# Side-chain swaps in a minibinder against a Minwuia DUF1499 protein

The target is a DUF1499 domain-containing protein from Minwuia.

Target sequence: MIDFATFELNRKPNQFLLAPDGLCQNATPHERAPSFDLPADMLINRFRTVALAEPRVRVLEDERRRGQMVFVQKSKVFRFPDHVDVLAIEMPEGRSTIAVYSRSRLGYRDFGVNRRRVHDWLAKLEN

Starting binder: MPDPLYEAVDRAEKAMQDLAERMEREPDPERKLELARRAYRIFLRLARAVDRRPPDSEATRDIREDVALKRSYLRRMLRPVLREVARR

The predicted pose of the binder on its target:
């Protein structure tokens, strides 16, 4: 499980980080996170539901009392693992935001897979 | 100047991904096994090229570590497939 406040991106083009401004002190997000009109505890549970509906996904770590979880998704043929860390963050007035870090554990280049995964899962989260 | 090793890694990973996509579409088990064998041979060629490189930069060390992890992982995951082919 990463610490979003302190972790560093690796040098490989095999990762995608979406996060709110000011969270990541040692990493530059590739994309700014949206906000959501629900509490963080509901957001993380909804994210879990979306993730587990995807093929070949499992929970690796569950620290939901801290608003954080880690998932793994394995590719279909070679079953190479990609990890997805998610942190749900409380905002004022019952709103929330999110940080998501998706990266390949094997391979140098991901051919856009991690960016597409984050975008697809967030799109399903908003529906 | 980009290290030629990155180009070799990029070509091998792309070729393996293309073969994986073909395997997903392939209904014949024997043709699937042949595609898997081809992907594994591509990986082995890359691994030999990486093993010949001295670990003389951060990038070269990263690539060597990645290949070492892939070698271990692929041997475990493909052991049944490779054994099946070897029975012939």
């Amino acid at each position: 499980m990463i610490d979003f406040a302190t972790f560093e991106l690796n040098r490989k083009p095999n990762q995608f980080l979406l996060a709110p401004d000011g969270l990541c002190q040692n990493a530059t997000p590739h994309e700014r996170a949206p906000s959501f009109d629900l509490p963080a505890d509901m957001l993380i549970n909804r994210f879990r539901t979306v993730a587990l509906a995807e093929p070949r996904v499992r929970v690796l770590e569950d620290e939901r009392r801290r608003g954080q979880m880690v998932f793994v998704q394995k590719s279909k043929v070679f079953r190479f693992p990609d990890h997805v860390d998610v942190l749900a963050i409380e905002m004022p007035e019952g709103r929330s935001t999110i940080a998501v870090y998706s990266r390949s554990r094997l391979g140098y280049r991901d051919f856009g897979v991690n960016r597409r995964r984050v975008h697809d899962w967030l799109a399903k989260l908003e529906n | 100047m980009p290290d030629p090793l990155y180009e070799a890694v990029d070509r091998a990973e792309k070729a393996m991904q293309d073969l994986a996509e073909r395997m997903e579409r392939e209904p014949d088990p024997e043709r699937k096994l042949e595609l898997a064998r081809r992907a594994y041979r591509i990986f082995l060629r890359l691994a030999r090229a990486v093993d010949r490189r001295p670990p003389d930069s951060e990038a070269t060390r990263d690539i060597r570590e990645d290949v070492a992890l892939k070698r271990s992982y692929l041997r475990r995951m493909l052991r049944p497939v490779l054994r099946e082919v070897a029975r012939r």

All structures and binding outcomes here are computed predictions, and none comes from an experiment.

## Round 1: p.Thr60Met

Thr60, in the binder's third helix, has no lasting contact with the target. With methionine there, predicted affinity is lower, so the starting design remains the baseline. Met60 makes no lasting contact either, and although binder Asp62 picks up a salt bridge with target Arg11, the contacts don't explain the loss.

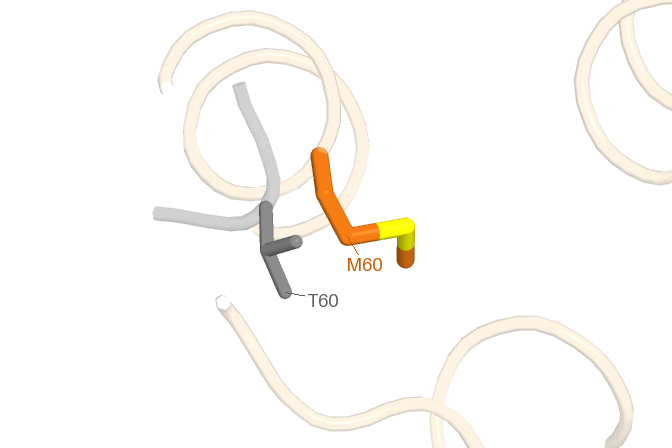
The p.Thr60Met swap, with no target residue near enough to draw; close-ups show old side chains in gray, new ones in orange and target residues in blue. Throughout, dashed lines are the polar contacts of just the one model drawn; only those that persist from model to model count as bonds in the text.

## Round 2: p.Gln17Gly/p.Glu58Val/p.Asp66Gly

Binder Gln17, in helix 1, has no steady partner. In helix 3, Glu58 forms a salt bridge with target Arg11, while Asp66 pairs with target Lys12 and lies against target Gly107, hydrogen-bonding to its backbone.

This variant is far less likely to bind, by the model, and is dropped. It cannot be placed reliably on the target. Losing two acids and putting two flexible glycines into helices could both hurt, but their effects can't be separated.

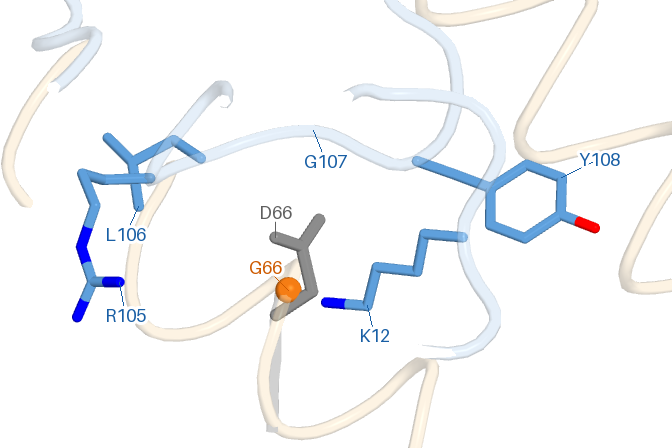
The p.Asp66Gly swap, overlaid on the earlier pose, with target Lys12 and Arg105 through Tyr108.

## Round 3: p.Asp62Leu

Asp62, in binder helix 3, only grazes target Lys12. Leucine is predicted to impair binding, and the baseline stands.

Leu62 rests against target Arg11 and Lys12, and binder Ile63 reaches target Tyr108. However, binder Tyr6, Met16 and Glu24 lose contact with target Tyr108, Phe78 and Val77, respectively. A greasy side chain probably suits this basic patch less well than an acid does.

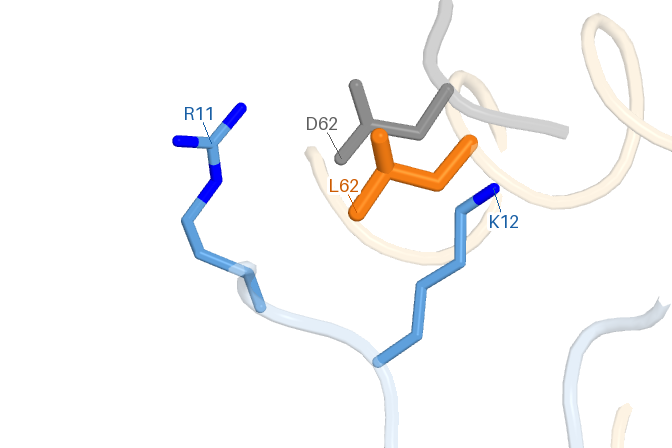
The p.Asp62Leu swap beside target Arg11 and Lys12.

## Round 4: p.Asp66Gln/p.Leu69Val/p.Lys70Glu

All three sit in binder helix 3. Asp66 engages target Lys12 and Gly107, Leu69 leans on target Leu106, and Lys70 lies across target Phe80 and Leu106.

Predicted affinity is much lower, and the swaps are discarded. No dependable pose emerges. Neutralizing the acid, introducing a poorer helix former and reversing the lysine's charge are all plausible causes.

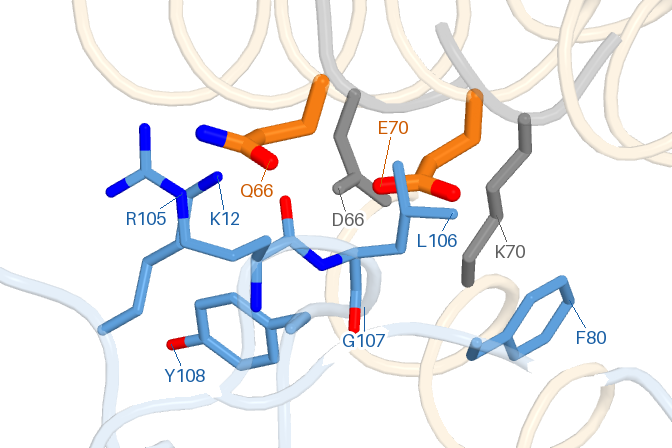
The p.Asp66Gln and p.Lys70Glu swaps, overlaid on the earlier pose, with target Lys12, Phe80 and Arg105 through Tyr108.

## Round 5: p.Glu13Asp

Glu13, in binder helix 1, touches target Gly107, Tyr108 and Phe111 and hydrogen-bonds to the backbone of target Tyr108 and Arg109. The aspartate version is expected to be a much stronger binder and becomes the baseline.

Asp13 only brushes target Gly107 and Tyr108. Elsewhere, binder Asp62 forms a salt bridge with target Lys12, Tyr6 reaches that same lysine, and Met77 shifts from target Arg79 to Val77. Binder Val9 and Asp66 lose some packing. Perhaps the shorter acid lets the helices settle better against the target, even at the cost of its own hydrogen bonds.

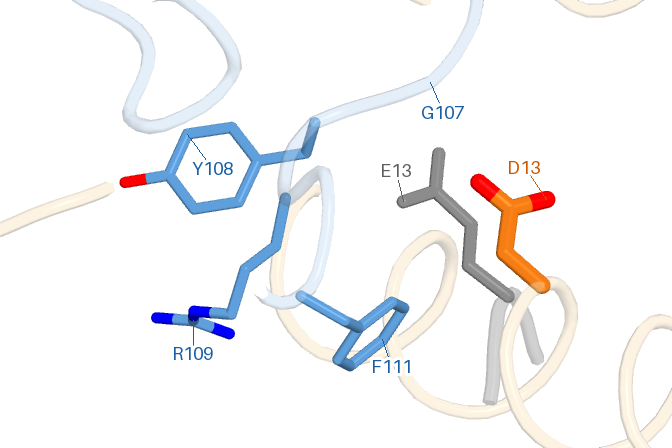
The p.Glu13Asp swap with target Gly107, Tyr108, Arg109 and Phe111.

## Round 6: p.Glu24Phe/p.Asp62Glu/p.Met77Arg

Glu24, in binder helix 1, lies against target Lys76 and Val77. In helix 3, Asp62 pairs with target Lys12, and Met77 touches target Val77 and Phe78. Together the swaps are predicted to impair binding severely, so none is kept.

Phe24 retains the same neighbors and binder Glu21 gains a salt bridge with target Lys76, but Glu62 has no steady partner. Binder Arg77 hydrogen-bonds to the backbone of target Val77 while bringing its positive charge close to target Arg79. That repulsion and the lost Lys12 pairing are both suspects.

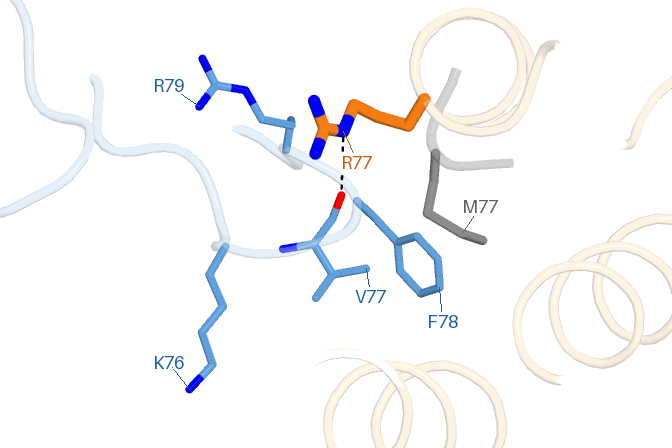
The p.Met77Arg swap with target Lys76, Val77, Phe78 and Arg79.

## Round 7: p.Lys14Arg/p.Asp66Trp/p.Met77Glu

Lys14, in binder helix 1, rests on target Phe111. Binder Asp66 hydrogen-bonds to the target's Gly107 backbone, and Met77 covers target Val77 and Phe78.

By the model, this combination is much less likely to bind, and the baseline is unchanged. Its pose is too uncertain to read contacts from. Tryptophan may crowd a small polar site, and glutamate may sit poorly on hydrophobic residues, though neither is tested alone.

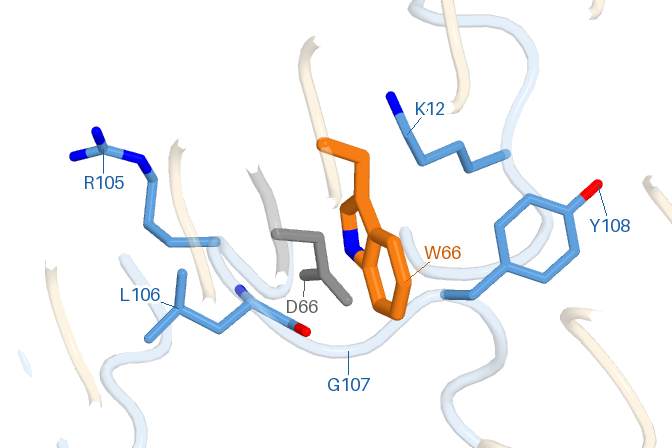
The p.Asp66Trp swap with target Lys12 and Arg105 through Tyr108.

## Round 8: p.Tyr6Glu

Tyr6, early in binder helix 1, contacts target Lys12 and Tyr108. Glutamate gives a far lower predicted affinity and is rejected.

Glu6 forms a salt bridge with target Arg109 instead. Binder Asp62 moves its own salt bridge from target Lys12 to Arg11, while Glu24 and Leu69 lose target Val77 and Leu106. The aromatic ring seems to position the binder in a way that an exposed charge pair cannot.

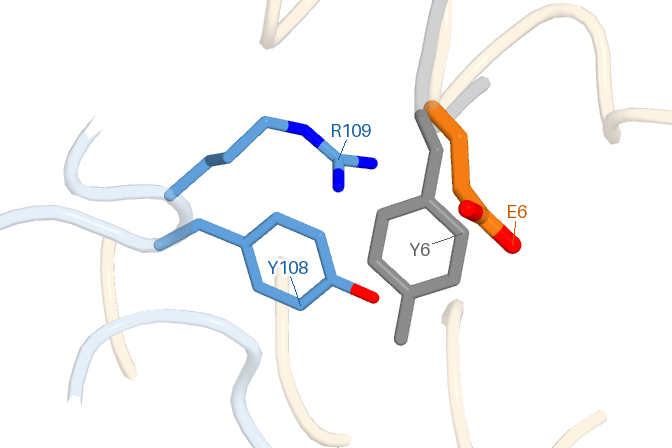
The p.Tyr6Glu swap with target Tyr108 and Arg109, the old binder overlaid on the new pose.

## Round 9: p.Asp66Ser

Binder Asp66 accepts a hydrogen bond from the backbone of target Gly107. With serine, the design is expected to be a far weaker binder, so aspartate stays.

The model finds no convincing placement. This single swap shows that the position matters, and the earlier combinations containing glycine, glutamine or tryptophan here agree. The site probably needs a compact carboxylate to meet the target's backbone near its positively charged Lys12.

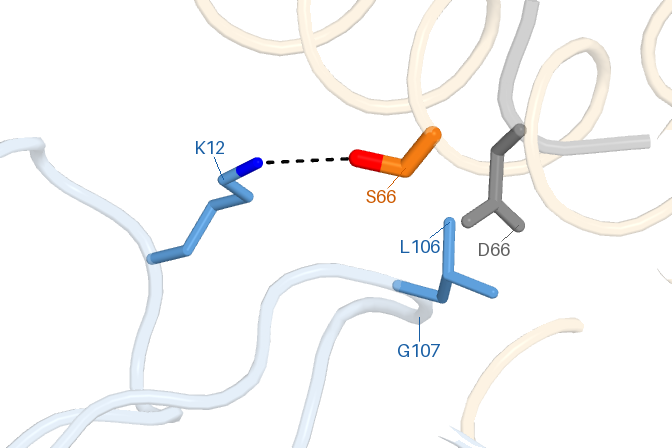
The p.Asp66Ser swap with target Lys12, Leu106 and Gly107.

## Round 10: p.Asp62Leu

The swap from round 3 returns on a baseline where binder Asp62 has a salt bridge with target Lys12. Predicted affinity falls sharply, and leucine is set aside.

Leu62 again lies against target Arg11 and Lys12. Binder Glu58, Ile63 and Asp66 gain packing, but Tyr6 loses both its target partners and Glu24 leaves target Val77. The penalty is probably larger this time because there is now a salt bridge to lose.

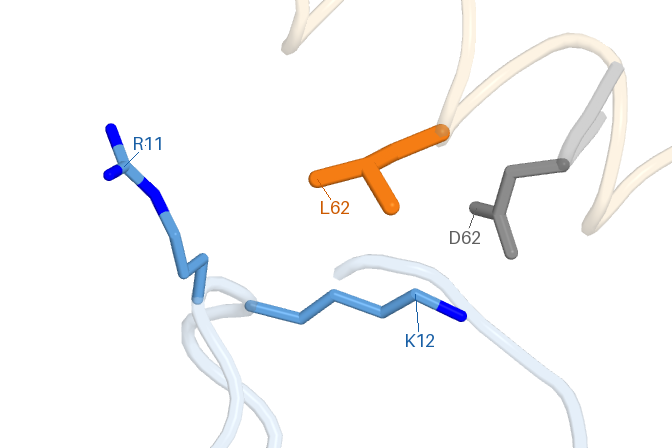
The p.Asp62Leu swap next to target Arg11 and Lys12.

## Round 11: p.Leu33Ala/p.Tyr73Ser/p.Met77Phe

Leu33, in binder helix 2, has no steady target contact. Tyr73, in helix 3, spans target Arg79, Phe80, Pro81 and Leu106, and nearby Met77 touches target Val77 and Phe78. The result is less likely to bind, by the model, and is not carried forward.

Ala33 still has no partner. Ser73 hydrogen-bonds to the target's Phe78 backbone but keeps only Phe80 of the tyrosine's neighbors, while binder Phe77 turns to target Arg79. Reduced hydrophobic coverage is a reasonable explanation, though no single swap can be blamed.

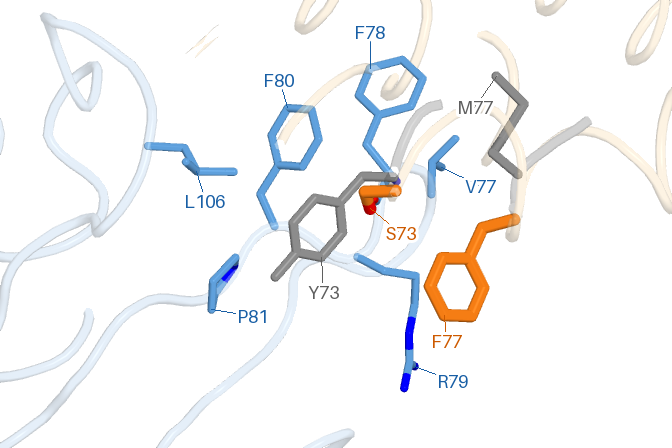
The p.Tyr73Ser and p.Met77Phe swaps with target Val77 through Pro81 and Leu106.

## Round 12: p.Asp13Glu/p.Asp62Glu/p.Met77Phe

Binder Asp13 skims target Gly107 and Tyr108, Asp62 pairs with target Lys12, and Met77 sits on target Val77 and Phe78. These swaps are predicted to impair binding greatly, leaving the baseline as it is.

Glu13 recovers its original packing and backbone hydrogen bonds, Glu62 pairs with target Arg11, and Phe77 again meets target Arg79. Round 5 suggests that restoring Glu13 accounts for some of the loss, but the other swaps may contribute.

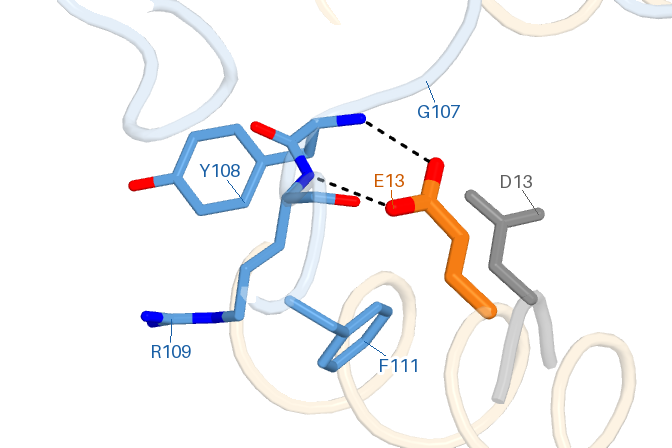
The p.Asp13Glu swap with target Gly107, Tyr108, Arg109 and Phe111.

## Round 13: p.Lys14Ile/p.Glu24Trp/p.Leu69Ala

Binder Lys14 touches target Phe111, Glu24 contacts target Lys76 and Val77, and Leu69 leans on target Leu106. Predicted affinity is higher, and all three swaps enter the baseline.

Ile14 and Trp24 keep the same partners, whereas Ala69 hardly reaches target Leu106. Binder Glu21 gains a salt bridge with target Lys76, and Tyr6 leaves target Lys12. Nonpolar side chains plausibly suit target Phe111 and Val77 better than charged ones, but the credit belongs to the set.

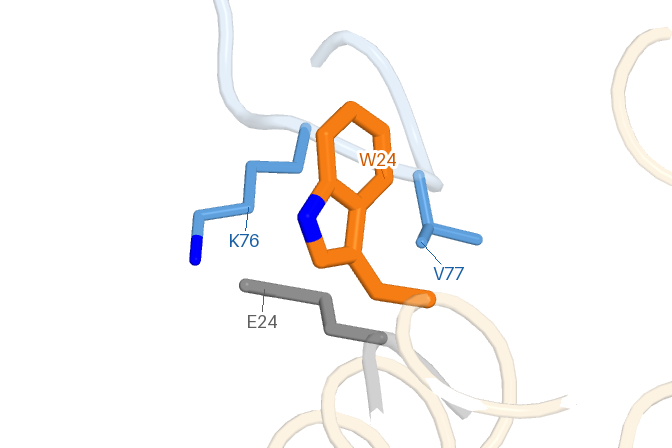
The p.Glu24Trp swap with target Lys76 and Val77.

## Round 14: p.Leu5Met

Leu5, near the start of binder helix 1, has no steady target contact. Methionine is predicted to improve binding and is carried forward.

Met5 has no steady contact either. Binder Val9 now touches target Gly107 and Asp10 gains target Tyr108 and Phe111, while Leu74 loses target Phe80. The effect looks indirect, possibly a small adjustment in how helix 1 sits.

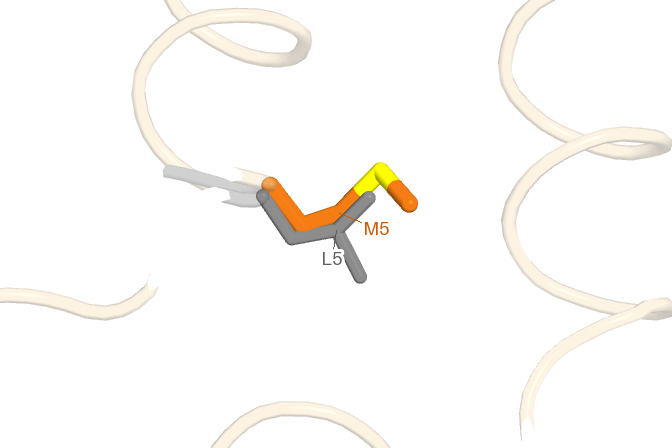
The p.Leu5Met swap, with no target residue close enough to show.

## Round 15: p.Asp62Leu

Binder Asp62 still forms its salt bridge with target Lys12. The leucine variant is expected to be a much weaker binder and is discarded. This time there is no trustworthy pose at all. Losses on three different baselines support the inference that this basic patch prefers aspartate to a hydrophobic side chain.

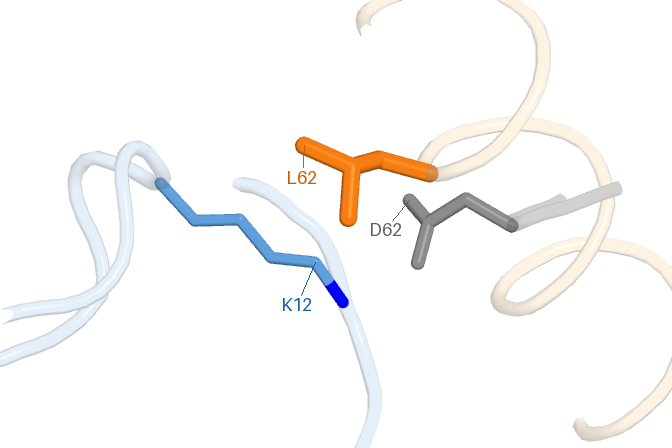
The p.Asp62Leu swap beside target Lys12.

## Round 16: p.Ala39Gly

Ala39, in binder helix 2, touches target Phe78. Glycine lowers predicted affinity, so alanine remains. Gly39 has no lasting target contact, suggesting that even a methyl group helps enclose the aromatic ring. Glycine may also loosen the helix.

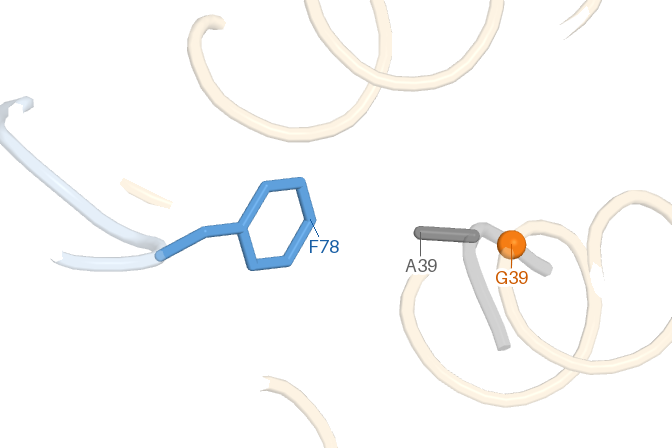
The p.Ala39Gly swap with target Phe78.

## Round 17: p.Lys70Ala

Binder Lys70 stretches across target Phe80 and Leu106. With alanine, the design is far less likely to bind, by the model, and the baseline holds.

No reliable pose is found. Lysine's long hydrocarbon stem probably covers these residues in a way alanine cannot. Its charge may matter too, which would fit the glutamate variant in round 4.

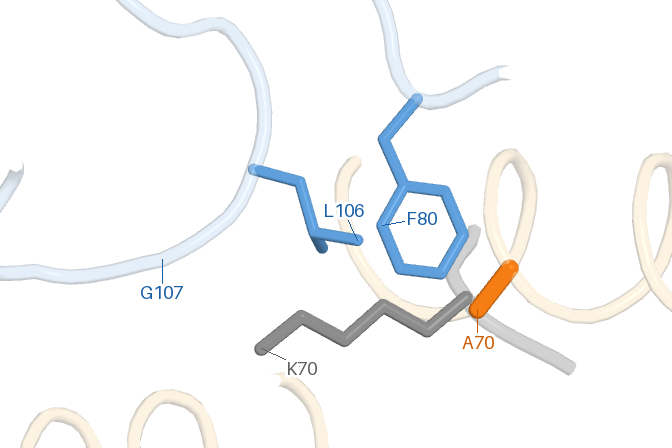
The p.Lys70Ala swap with target Phe80, Leu106 and Gly107.

## What this target wants from a binder

The best design is the baseline from round 14, carrying p.Leu5Met/p.Glu13Asp/p.Lys14Ile/p.Glu24Trp/p.Leu69Ala. Its predicted affinity is far higher than the starting design's, and its interface is modelled with confidence.

Final binder: MPDPMYEAVDRADIAMQDLAERMWREPDPERKLELARRAYRIFLRLARAVDRRPPDSEATRDIREDVAAKRSYLRRMLRPVLREVARR

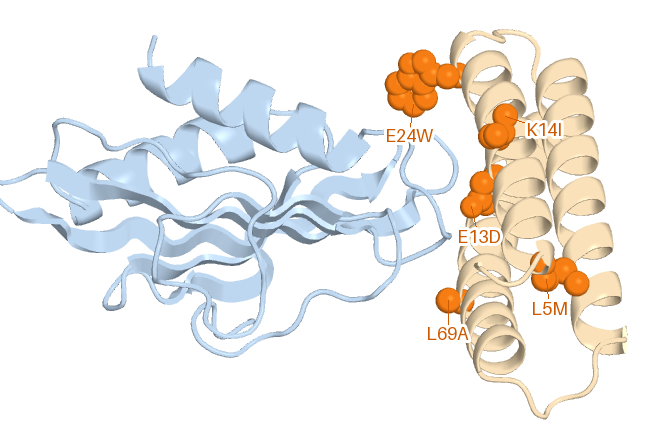
The final complex, with the target in pale blue, the binder in pale orange and side chains that differ from the start as orange spheres.

The predictions favor nonpolar cover for target Val77 and Phe78, supplied by binder Met16, Ala20, Met23, Trp24, Ala39, Leu74 and Met77. Beside them, binder Tyr73 and the long Lys70 cover target Phe80 and Leu106. Along the target's Tyr108 to Phe111 loop, they favor an aromatic ring at binder position 6 and accommodate Ile14, although Ile14 and Trp24 improve the prediction only as part of a group.

Short acids are favored at binder position 62, facing target Lys12, at 66, facing the target's Gly107 backbone, and at 13, where aspartate does better than glutamate despite touching less. Binder Asp10 and Glu21 add salt bridges with target Arg109 and Lys76. Met5 is preferred to leucine without a steady contact of its own.

The predictions argue against replacing binder Asp62 or Asp66, trimming Lys70 or Ala39, trading Tyr6 for an acid, or placing methionine at 60. More tentatively, since the evidence comes from combined swaps, they also disfavor shrinking Tyr73 or putting a charged or aromatic side chain in place of Met77.